Interviewer: The target is a thioredoxin domain-containing protein from Chytriomycetaceae: MKVQRIADPSEFEATLASTLSAAAGRVFVVVFGTEEAATGESWCPDCVTSDPLIRKAVLTVKDSVLVEVPAGDRATYRDPKNFYRNHEQLKVTAVPTLYEFGKDGKVVKKLVESEITSASLAAFVQ

The starting design is an antibody Fv: VH: QVQLQQPGAELVKPGASVKVSCKASGYNFLKHSIYWVKQRPGQGLEWIGRINPLRGTANYNQKFKGKATLTVDKSSSTAYMQLSSLTSEDSAVYYCAILRLLGDIETPYWGQGTSVTVSS VL: DIVMTQSQKFMSTSVGDRVSVTCKASQNIGKAVAWYQQKPGQSPKALIYSASIRASGVPDRFTGSGSGTDFTLTISNVQSEDLAEYFCQQSNNVTLTFGAGTKLELK

Modelled complex:
Amino acid sequence: MKVQRIADPSEFEATLASTLSAAAGRVFVVVFGTEEAATGESWCPDCVTSDPLIRKAVLTVKDSVLVEVPAGDRATYRDPKNFYRNHEQLKVTAVPTLYEFGKDGKVVKKLVESEITSASLAAFVQ
Amino acid sequence: QVQLQQPGAELVKPGASVKVSCKASGYNFLKHSIYWVKQRPGQGLEWIGRINPLRGTANYNQKFKGKATLTVDKSSSTAYMQLSSLTSEDSAVYYCAILRLLGDIETPYWGQGTSVTVSS
Amino acid sequence: DIVMTQSQKFMSTSVGDRVSVTCKASQNIGKAVAWYQQKPGQSPKALIYSASIRASGVPDRFTGSGSGTDFTLTISNVQSEDLAEYFCQQSNNVTLTFGAGTKLELK
């Protein structure tokens, strides 16, 4: 599993496109609440609990890429003008959200927030 | 309904330690950090620290490092704050609180407070 | 740390008045603000959370407004039981911070 982080929304499209072009295997994207400097943890409790489960599941996929997308602090994420909430493909409604992208740059499937469980992740990566 | 149950009062001697409990009910204890807050008589509110009950990891206000130690007991859904080397400056009301996140909305819930009195 | 500033330590009012308590954050916190009422010898009581959502059992005369850095708690038709201290509190990060409080007093 290769990990690619997209910390700045302005870089999202170019980085995702290059990642999809270069990837030998499946490409996954996780959008989550940005980690707080004081704790090293996402402000989003569900993001904290889901992170190790997501990594474990995607790690089982040969030549996979996990693209990590911090969506901002509470204020930035909750702004209706947030880039990821308004992104045509992502249209984020909750964090965390896990996506699989096809090589055509379109979302194949997703799991939103409480849908992310060990069972749903096992199915998601099959 | 969310409840954070604290003992009402603790009377302790200078130089001793005290361990204040905060028993949680009415929500998933492991999903929300527990915050501890100090209020001296006639004073404002000070954040002491918080603990992630799932990981057991705590983060402290620099002012309270070495003074306060935060722990949890997952099996009893109880958070603890230990105050060490007590002085009169530690006499205060201590609250536990959570900020329960549902969607984009954070709802605060507070314990009723524990009055710690340090006297000889 | 995010500093929460309540510039008015005291406000004088009369029953039936409309008063506004202000709070300013040192950075954009979106709507991550709560307002508390505290009477002598009592724990803080949550009035408003997420800037404008009234807590259960809180009278309609309490309203919260604001977003970003500037927040207001408005009490319309002030009642004698509303004479208390009012605090703002930010929750935009784990390092919770509180305003110094504003005491509402009778003229």
């Amino acid at each position: 599993m290769k990990v690619q982080r997209i910390a700045d929304p302005s870089e999202f499209e170019a980085t995702l496109a290059s990642t999809l072009s270069a990837a030998a295997g499946r490409v996954f994207v996780v959008v989550f609440g940005t980690e707080e400097a004081a704790t090293g943890e996402s402000w989003c409790p569900d993001c904290v609990t889901s992170d190790p489960l997501i990594r474990k599941a995607v790690l089982t996929v040969k030549d996979s890429v996990l693209v990590e997308v911090p969506a901002g602090d509470r204020a930035t994420y909750r702004d209706p003008k947030n880039f990821y909430r308004n992104h045509e493909q992502l249209k984020v409604t909750a964090v965390p959200t896990l996506y699989e992208f096809g090589k055509d740059g379109k979302v194949v499937k997703k799991l939103v927030e409480s849908e992310i469980t060990s069972a749903s992740l096992a199915a998601f990566v099959q | 309904q969310v409840q954070l149950q604290q003992p009402g009062a603790e009377l302790v001697k200078p130089g001793a330690s005290v361990k204040v409990s905060c028993k949680a009910s009415g929500y998933n204890f492991l999903k929300h950090s527990i915050y501890w807050v100090k209020q001296r008589p006639g004073q404002g509110l000070e954040w002491i620290g918080r603990i992630n009950p799932l990981r057991g990891t705590a983060n402290y206000n620099q002012k309270f490092k070495g003074k306060a130690t935060l722990t949890v007991d997952k099996s009893s859904s109880t958070a603890y704050m230990q105050l060490s080397s007590l002085t009169s400056e530690d006499s205060a009301v201590y609250y536990c609180a959570i900020l329960r996140l549902l969607g984009d909305i954070e709802t605060p819930y507070w314990g009723q407070g524990t009055s710690v009195t340090v006297s000889s | 740390d995010i500093v929460m500033t309540q510039s008015q330590k005291f406000m004088s009012t009369s029953v039936g008045d409309r008063v506004s308590v202000t709070c300013k954050a040192s950075q954009n916190i979106g709507k991550a603000v709560a307002w508390y009422q505290q009477k002598p010898g009592q724990s803080p009581k949550a009035l408003i959370y997420s800037a404008s959502i009234r807590a259960s059992g809180v009278p309609d005369r309490f309203t919260g407004s604001g977003s970003g850095t500037d927040f207001t708690l408005t009490i319309s038709n002030v009642q004698s039981e509303d004479l208390a201290e009012y605090f703002c509190q930010q929750s935009n990060n784990v390092t919770l911070t509180f305003g110094a409080g504003t005491k509402l007093e009778l003229k």

How does it sit?

Designer: Every structure and binding outcome here is computed, not measured. Numbering is sequential along each chain, with HC for heavy and LC for light.

HC Arg50, Asn52, Arg55 and Thr57 surround target Glu41. Nearby, HC Asn59 and LC Val94 meet the target's Glu36 to Thr39 loop, while HC Lys31, Leu54 and Leu101 reach the helix carrying Pro45, Asp46 and Thr49. HC Asp104 and Glu106 pair with target arginines at 74, 78 and 85, and LC Ser91 and Asn92 hydrogen-bond to Arg74.

Interviewer: Do HC N28T, LC N92S and LC V94P together help, hurt or do nothing?

Designer: They hurt predicted binding badly. The variant cannot be placed reliably, so its contacts are unknown. HC Asn28 has no stable contact, but in CDR-L3, Asn92 bonds to target Arg74 and Ala75, and Val94 bonds through its backbone to Glu36. Serine is shorter than asparagine and proline lacks a backbone NH, so either could be responsible.

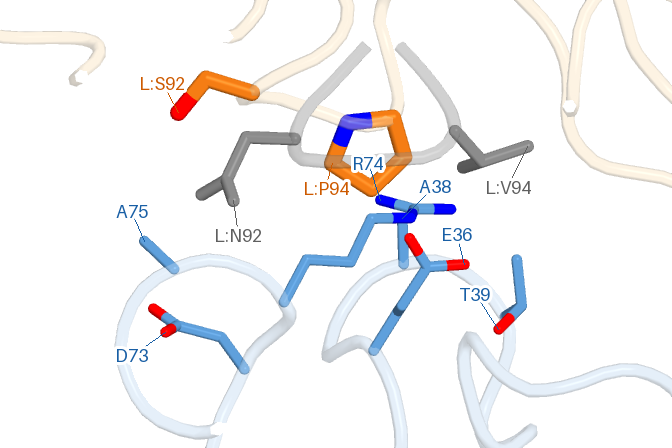
LC V94P and N92S near target Glu36, Thr39, Arg74 and Ala75, with old side chains gray, new ones orange and target residues blue. In every panel, a dashed line is a polar contact in that particular model; the text follows the consensus of the predictions, so the two can differ.

Interviewer: Is HC R55S with HC N59Q and LC T95V a gain, a loss or neutral?

Designer: A large predicted loss, with no dependable placement. In CDR-H2, serine cannot reproduce Arg55's salt bridge to target Glu41, and the longer glutamine may misplace Asn59's hydrogen bond to the Ala38 backbone. LC Thr95 only grazes Ala38.

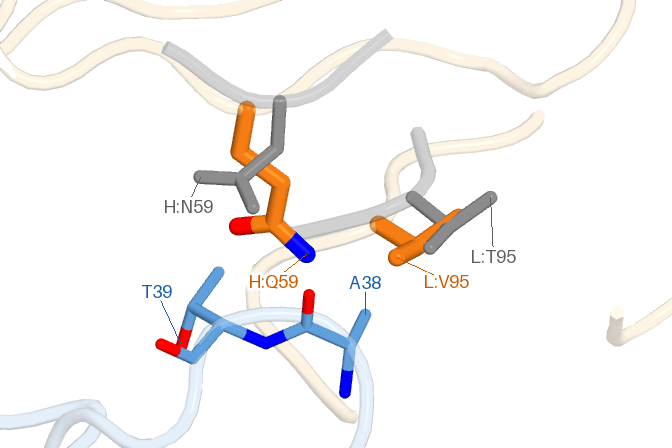
HC N59Q and LC T95V by target Ala38 and Thr39, overlaid on the earlier pose.

Interviewer: Do LC N92A and N93G enhance binding?

Designer: No, predicted binding is greatly diminished, and the pose becomes uncertain. Alanine has no amide to bond with the target's Ala75 backbone. Asn93 only brushes Glu36 and Arg74, but glycine there could loosen the loop.

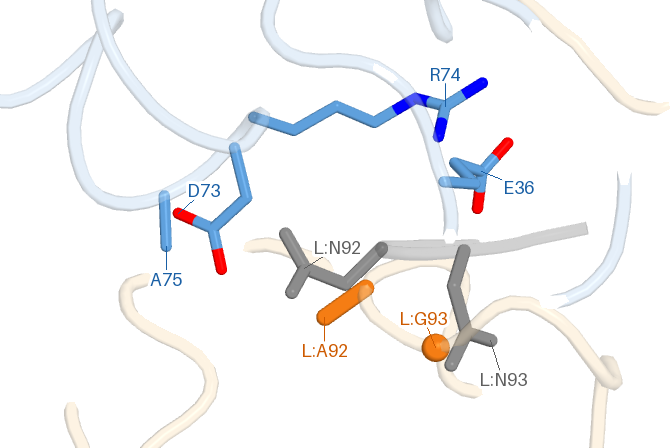
LC N92A and N93G by target Glu36, Arg74 and Ala75, overlaid on the earlier pose.

Interviewer: Is the binder worse after HC L54Q, LC I29L and LC N92T?

Designer: Yes, it is predicted to bind far worse, again without a trustworthy pose. HC Leu54 rests against target Thr49, and LC Ile29 hardly reaches Ala75. LC Asn92 is a recurring suspect, though it has never changed alone. The starting design remains the current lead.

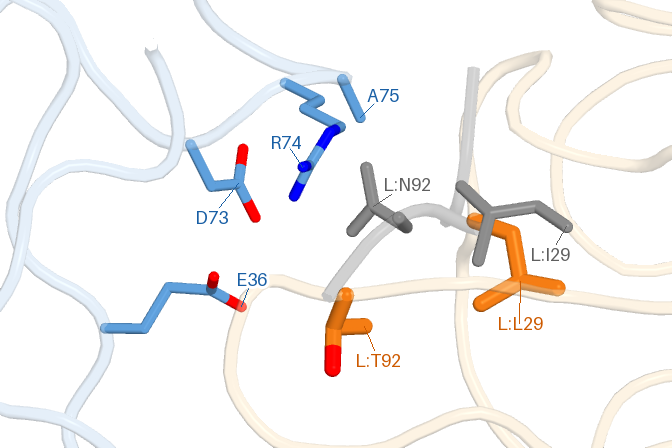
LC N92T and I29L by target Asp73, Arg74 and Ala75, overlaid on the earlier pose.

Interviewer: With HC N52F, HC L54Y and LC K31I, is binding stronger or weaker?

Designer: Much stronger in the prediction, and this becomes the current lead. HC position 52 trades a hydrogen bond to target Glu41 for a phenyl ring against Pro45 and Val48. Tyr54 lies against Thr49 as leucine does, and LC position 31 makes no lasting contact either way. Covering that nonpolar patch is a plausible explanation, but no replacement is isolated.

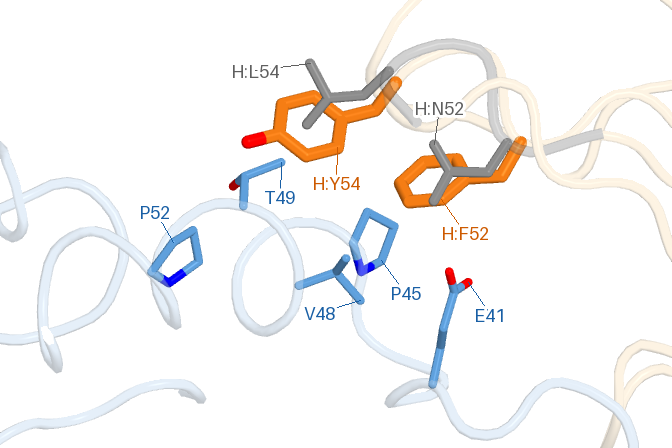
HC N52F and L54Y beside target Glu41, Pro45, Val48 and Thr49.

Interviewer: How would you rate HC D104G?

Designer: It hurts predicted binding. Asp104, in CDR-H3, forms a salt bridge with target Arg85, leans against Arg78 and bonds to it through the backbone. Glycine keeps only a faint touch on Arg78, so the lost charge and added flexibility probably both matter.

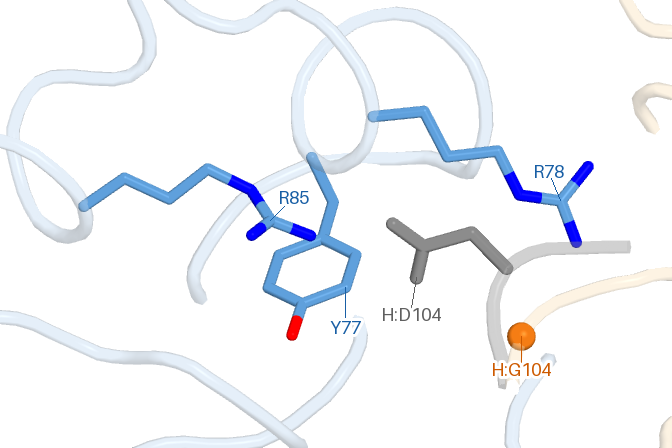
HC D104G beside target Tyr77, Arg78 and Arg85.

Interviewer: What label fits LC N28M, N92I and V94L together?

Designer: A heavy predicted loss, with no reliable pose. In the current lead, LC Asn92 bonds to target Asp73 as well as Arg74 and Ala75, and isoleucine has no polar side chain to offer. Leucine may also fit against Thr39 less neatly than Val94. LC Asn28 merely skims Ala75.

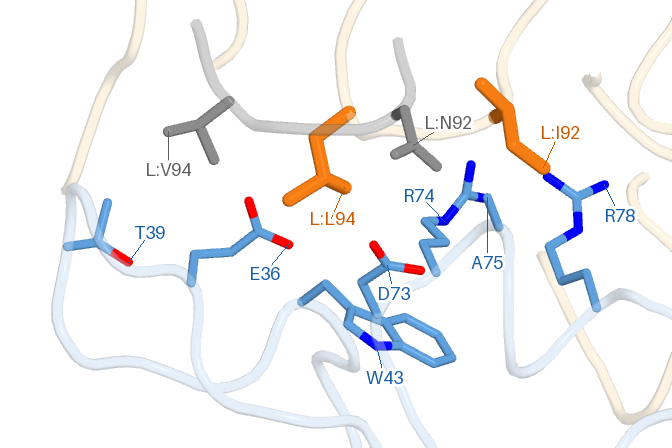
LC N92I and V94L near target Glu36, Thr39, Asp73, Arg74 and Ala75.

Interviewer: Does HC E106D enhance binding?

Designer: No, predicted binding falls sharply. Glu106, in CDR-H3, forms salt bridges with target Arg74 and Arg78. Aspartate keeps the charge but is one carbon shorter. With no credible pose for the variant, the contacts cannot say why it fares so poorly here.

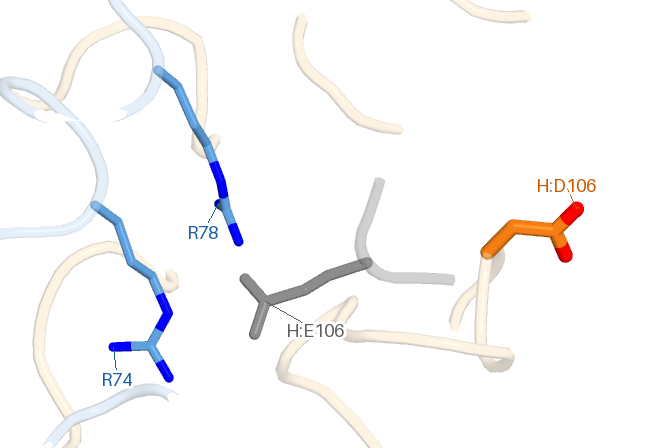
HC E106D by target Arg74 and Arg78, overlaid on the earlier pose.

Interviewer: Do HC R55K, HC D104G and LC V94T make a worse binder than the current lead?

Designer: Yes, far worse by prediction, and its position is unresolved. Lysine preserves the charge that Arg55 presents to target Glu41, while threonine puts a hydroxyl where Val94 meets Thr39. D104G removes the acid facing Arg85 and is already unfavorable alone, so the other replacements need not both be harmful.

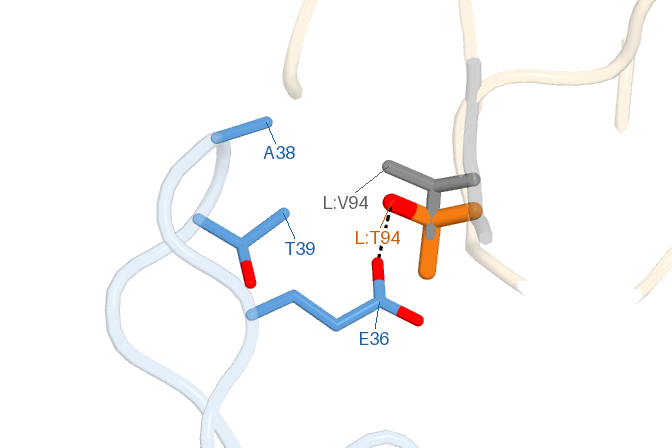
LC V94T beside target Glu36, Ala38 and Thr39.

Interviewer: Stronger or weaker with HC K31W, R55I and N59Q?

Designer: Much weaker, as modelled, with no settled pose. Lys31 in CDR-H1 pairs with target Asp46, and Arg55 with Glu41. Neither replacement can form a salt bridge, which may explain the drop, although N59Q also alters the contact with Ala38 and Thr39.

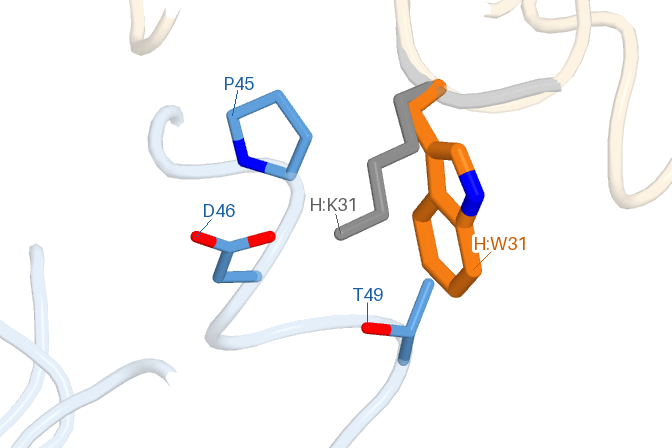
HC K31W by target Pro45, Asp46 and Thr49, overlaid on the earlier pose.

Interviewer: Do HC R50S and R55V help or hurt?

Designer: They are predicted to hurt severely, leaving the placement uncertain. Both arginines pair with target Glu41, with Arg50 also touching Thr39 and Arg55 touching Val48. The short, neutral replacements presumably leave that acid without a countercharge.

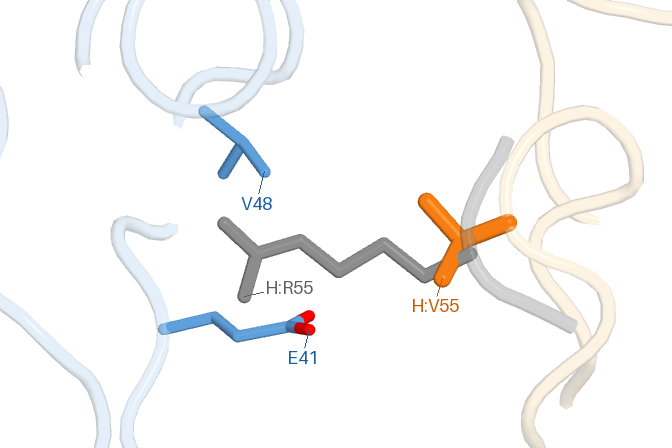
HC R55V by target Glu41 and Val48, overlaid on the earlier pose.

Interviewer: Gain, loss or neutral for HC R55K with HC L101Q?

Designer: A predicted gain, and both carry forward into the current lead. Lys55 keeps the salt bridge to target Glu41 and lies against that residue, giving up arginine's contact with Val48. Gln101 in CDR-H3, like the leucine in the preceding lead, only brushes Trp43, Pro45 and Arg78. Lysine evidently can serve at 55, but the contacts do not reveal which replacement brings the gain.

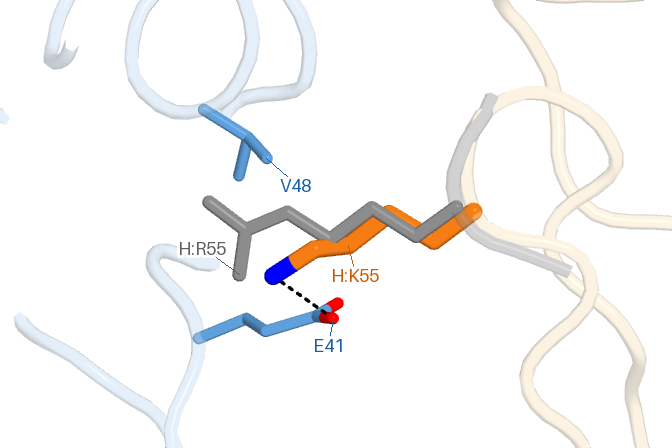
HC R55K beside target Glu41 and Val48.

Interviewer: On this background, does HC E106D enhance binding?

Designer: Yes, predicted binding is enhanced, making this the current lead. Asp106 retains the salt bridges to target Arg74 and Arg78, while losing glutamate's close fit against Arg78. That does not explain the improvement. The same replacement fares very poorly without HC Lys55 and Gln101, so its effect appears to depend on context.

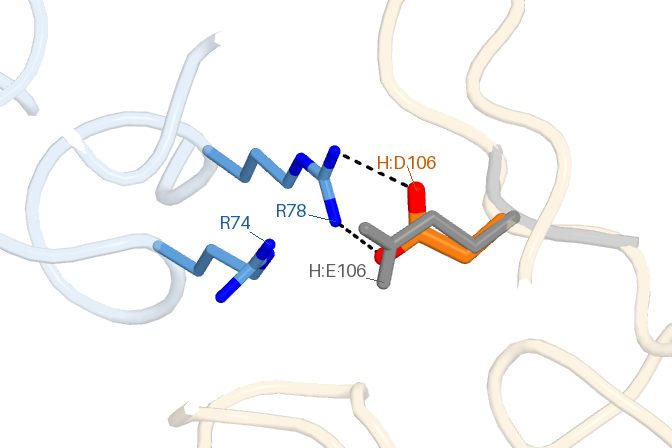
HC E106D beside target Arg74 and Arg78.

Interviewer: Is the binder worse if HC D104G is added now?

Designer: Yes, it is expected to bind far worse. The salt bridge to target Arg85 goes, contact with Arg78 fades, and HC Asp106 loses its pairing with Arg74. A new hydrogen bond from HC Gln101 to Arg78 does not compensate. Asp104 may therefore also help hold the loop in position.

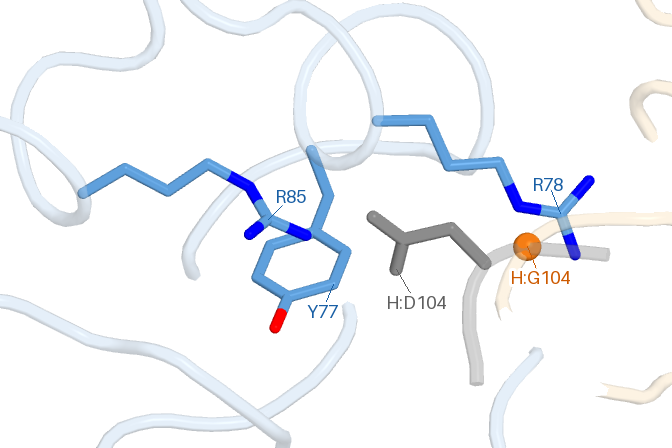
HC D104G beside target Tyr77, Arg78 and Arg85.

Interviewer: Which design is best overall?

Designer: The one carrying HC N52F, L54Y, R55K, L101Q and E106D, plus LC K31I: VH: QVQLQQPGAELVKPGASVKVSCKASGYNFLKHSIYWVKQRPGQGLEWIGRIFPYKGTANYNQKFKGKATLTVDKSSSTAYMQLSSLTSEDSAVYYCAILRQLGDIDTPYWGQGTSVTVSS VL: DIVMTQSQKFMSTSVGDRVSVTCKASQNIGIAVAWYQQKPGQSPKALIYSASIRASGVPDRFTGSGSGTDFTLTISNVQSEDLAEYFCQQSNNVTLTFGAGTKLELK

It is predicted to bind far better than the start, with a confidently modelled interface.

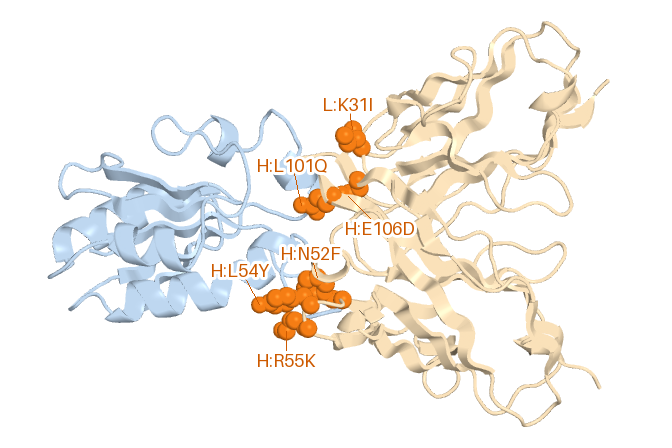
The final complex, with the target pale blue, the binder pale orange and side chains differing from the start as orange spheres.

Interviewer: What does this target want from a binder?

Designer: The predictions favor matching its charged patches with opposite charges. That means basic side chains at HC 50 and 55 for target Glu41, and lysine at HC 31 for Asp46. The target's arginines call for aspartate at HC 104 and an acid at HC 106, whose better length depends on the rest of the design.

They also favor aromatic rings at HC 52 and 54 over target Pro45, Val48 and Thr49, though these arrive together with LC K31I. LC Asn92, LC Val94 and HC Asn59 are best kept for their bonds to the target's backbone, with the caveat that none is replaced alone. The clearest things to avoid are glycine at HC 104 and stripping the positive charge from around Glu41.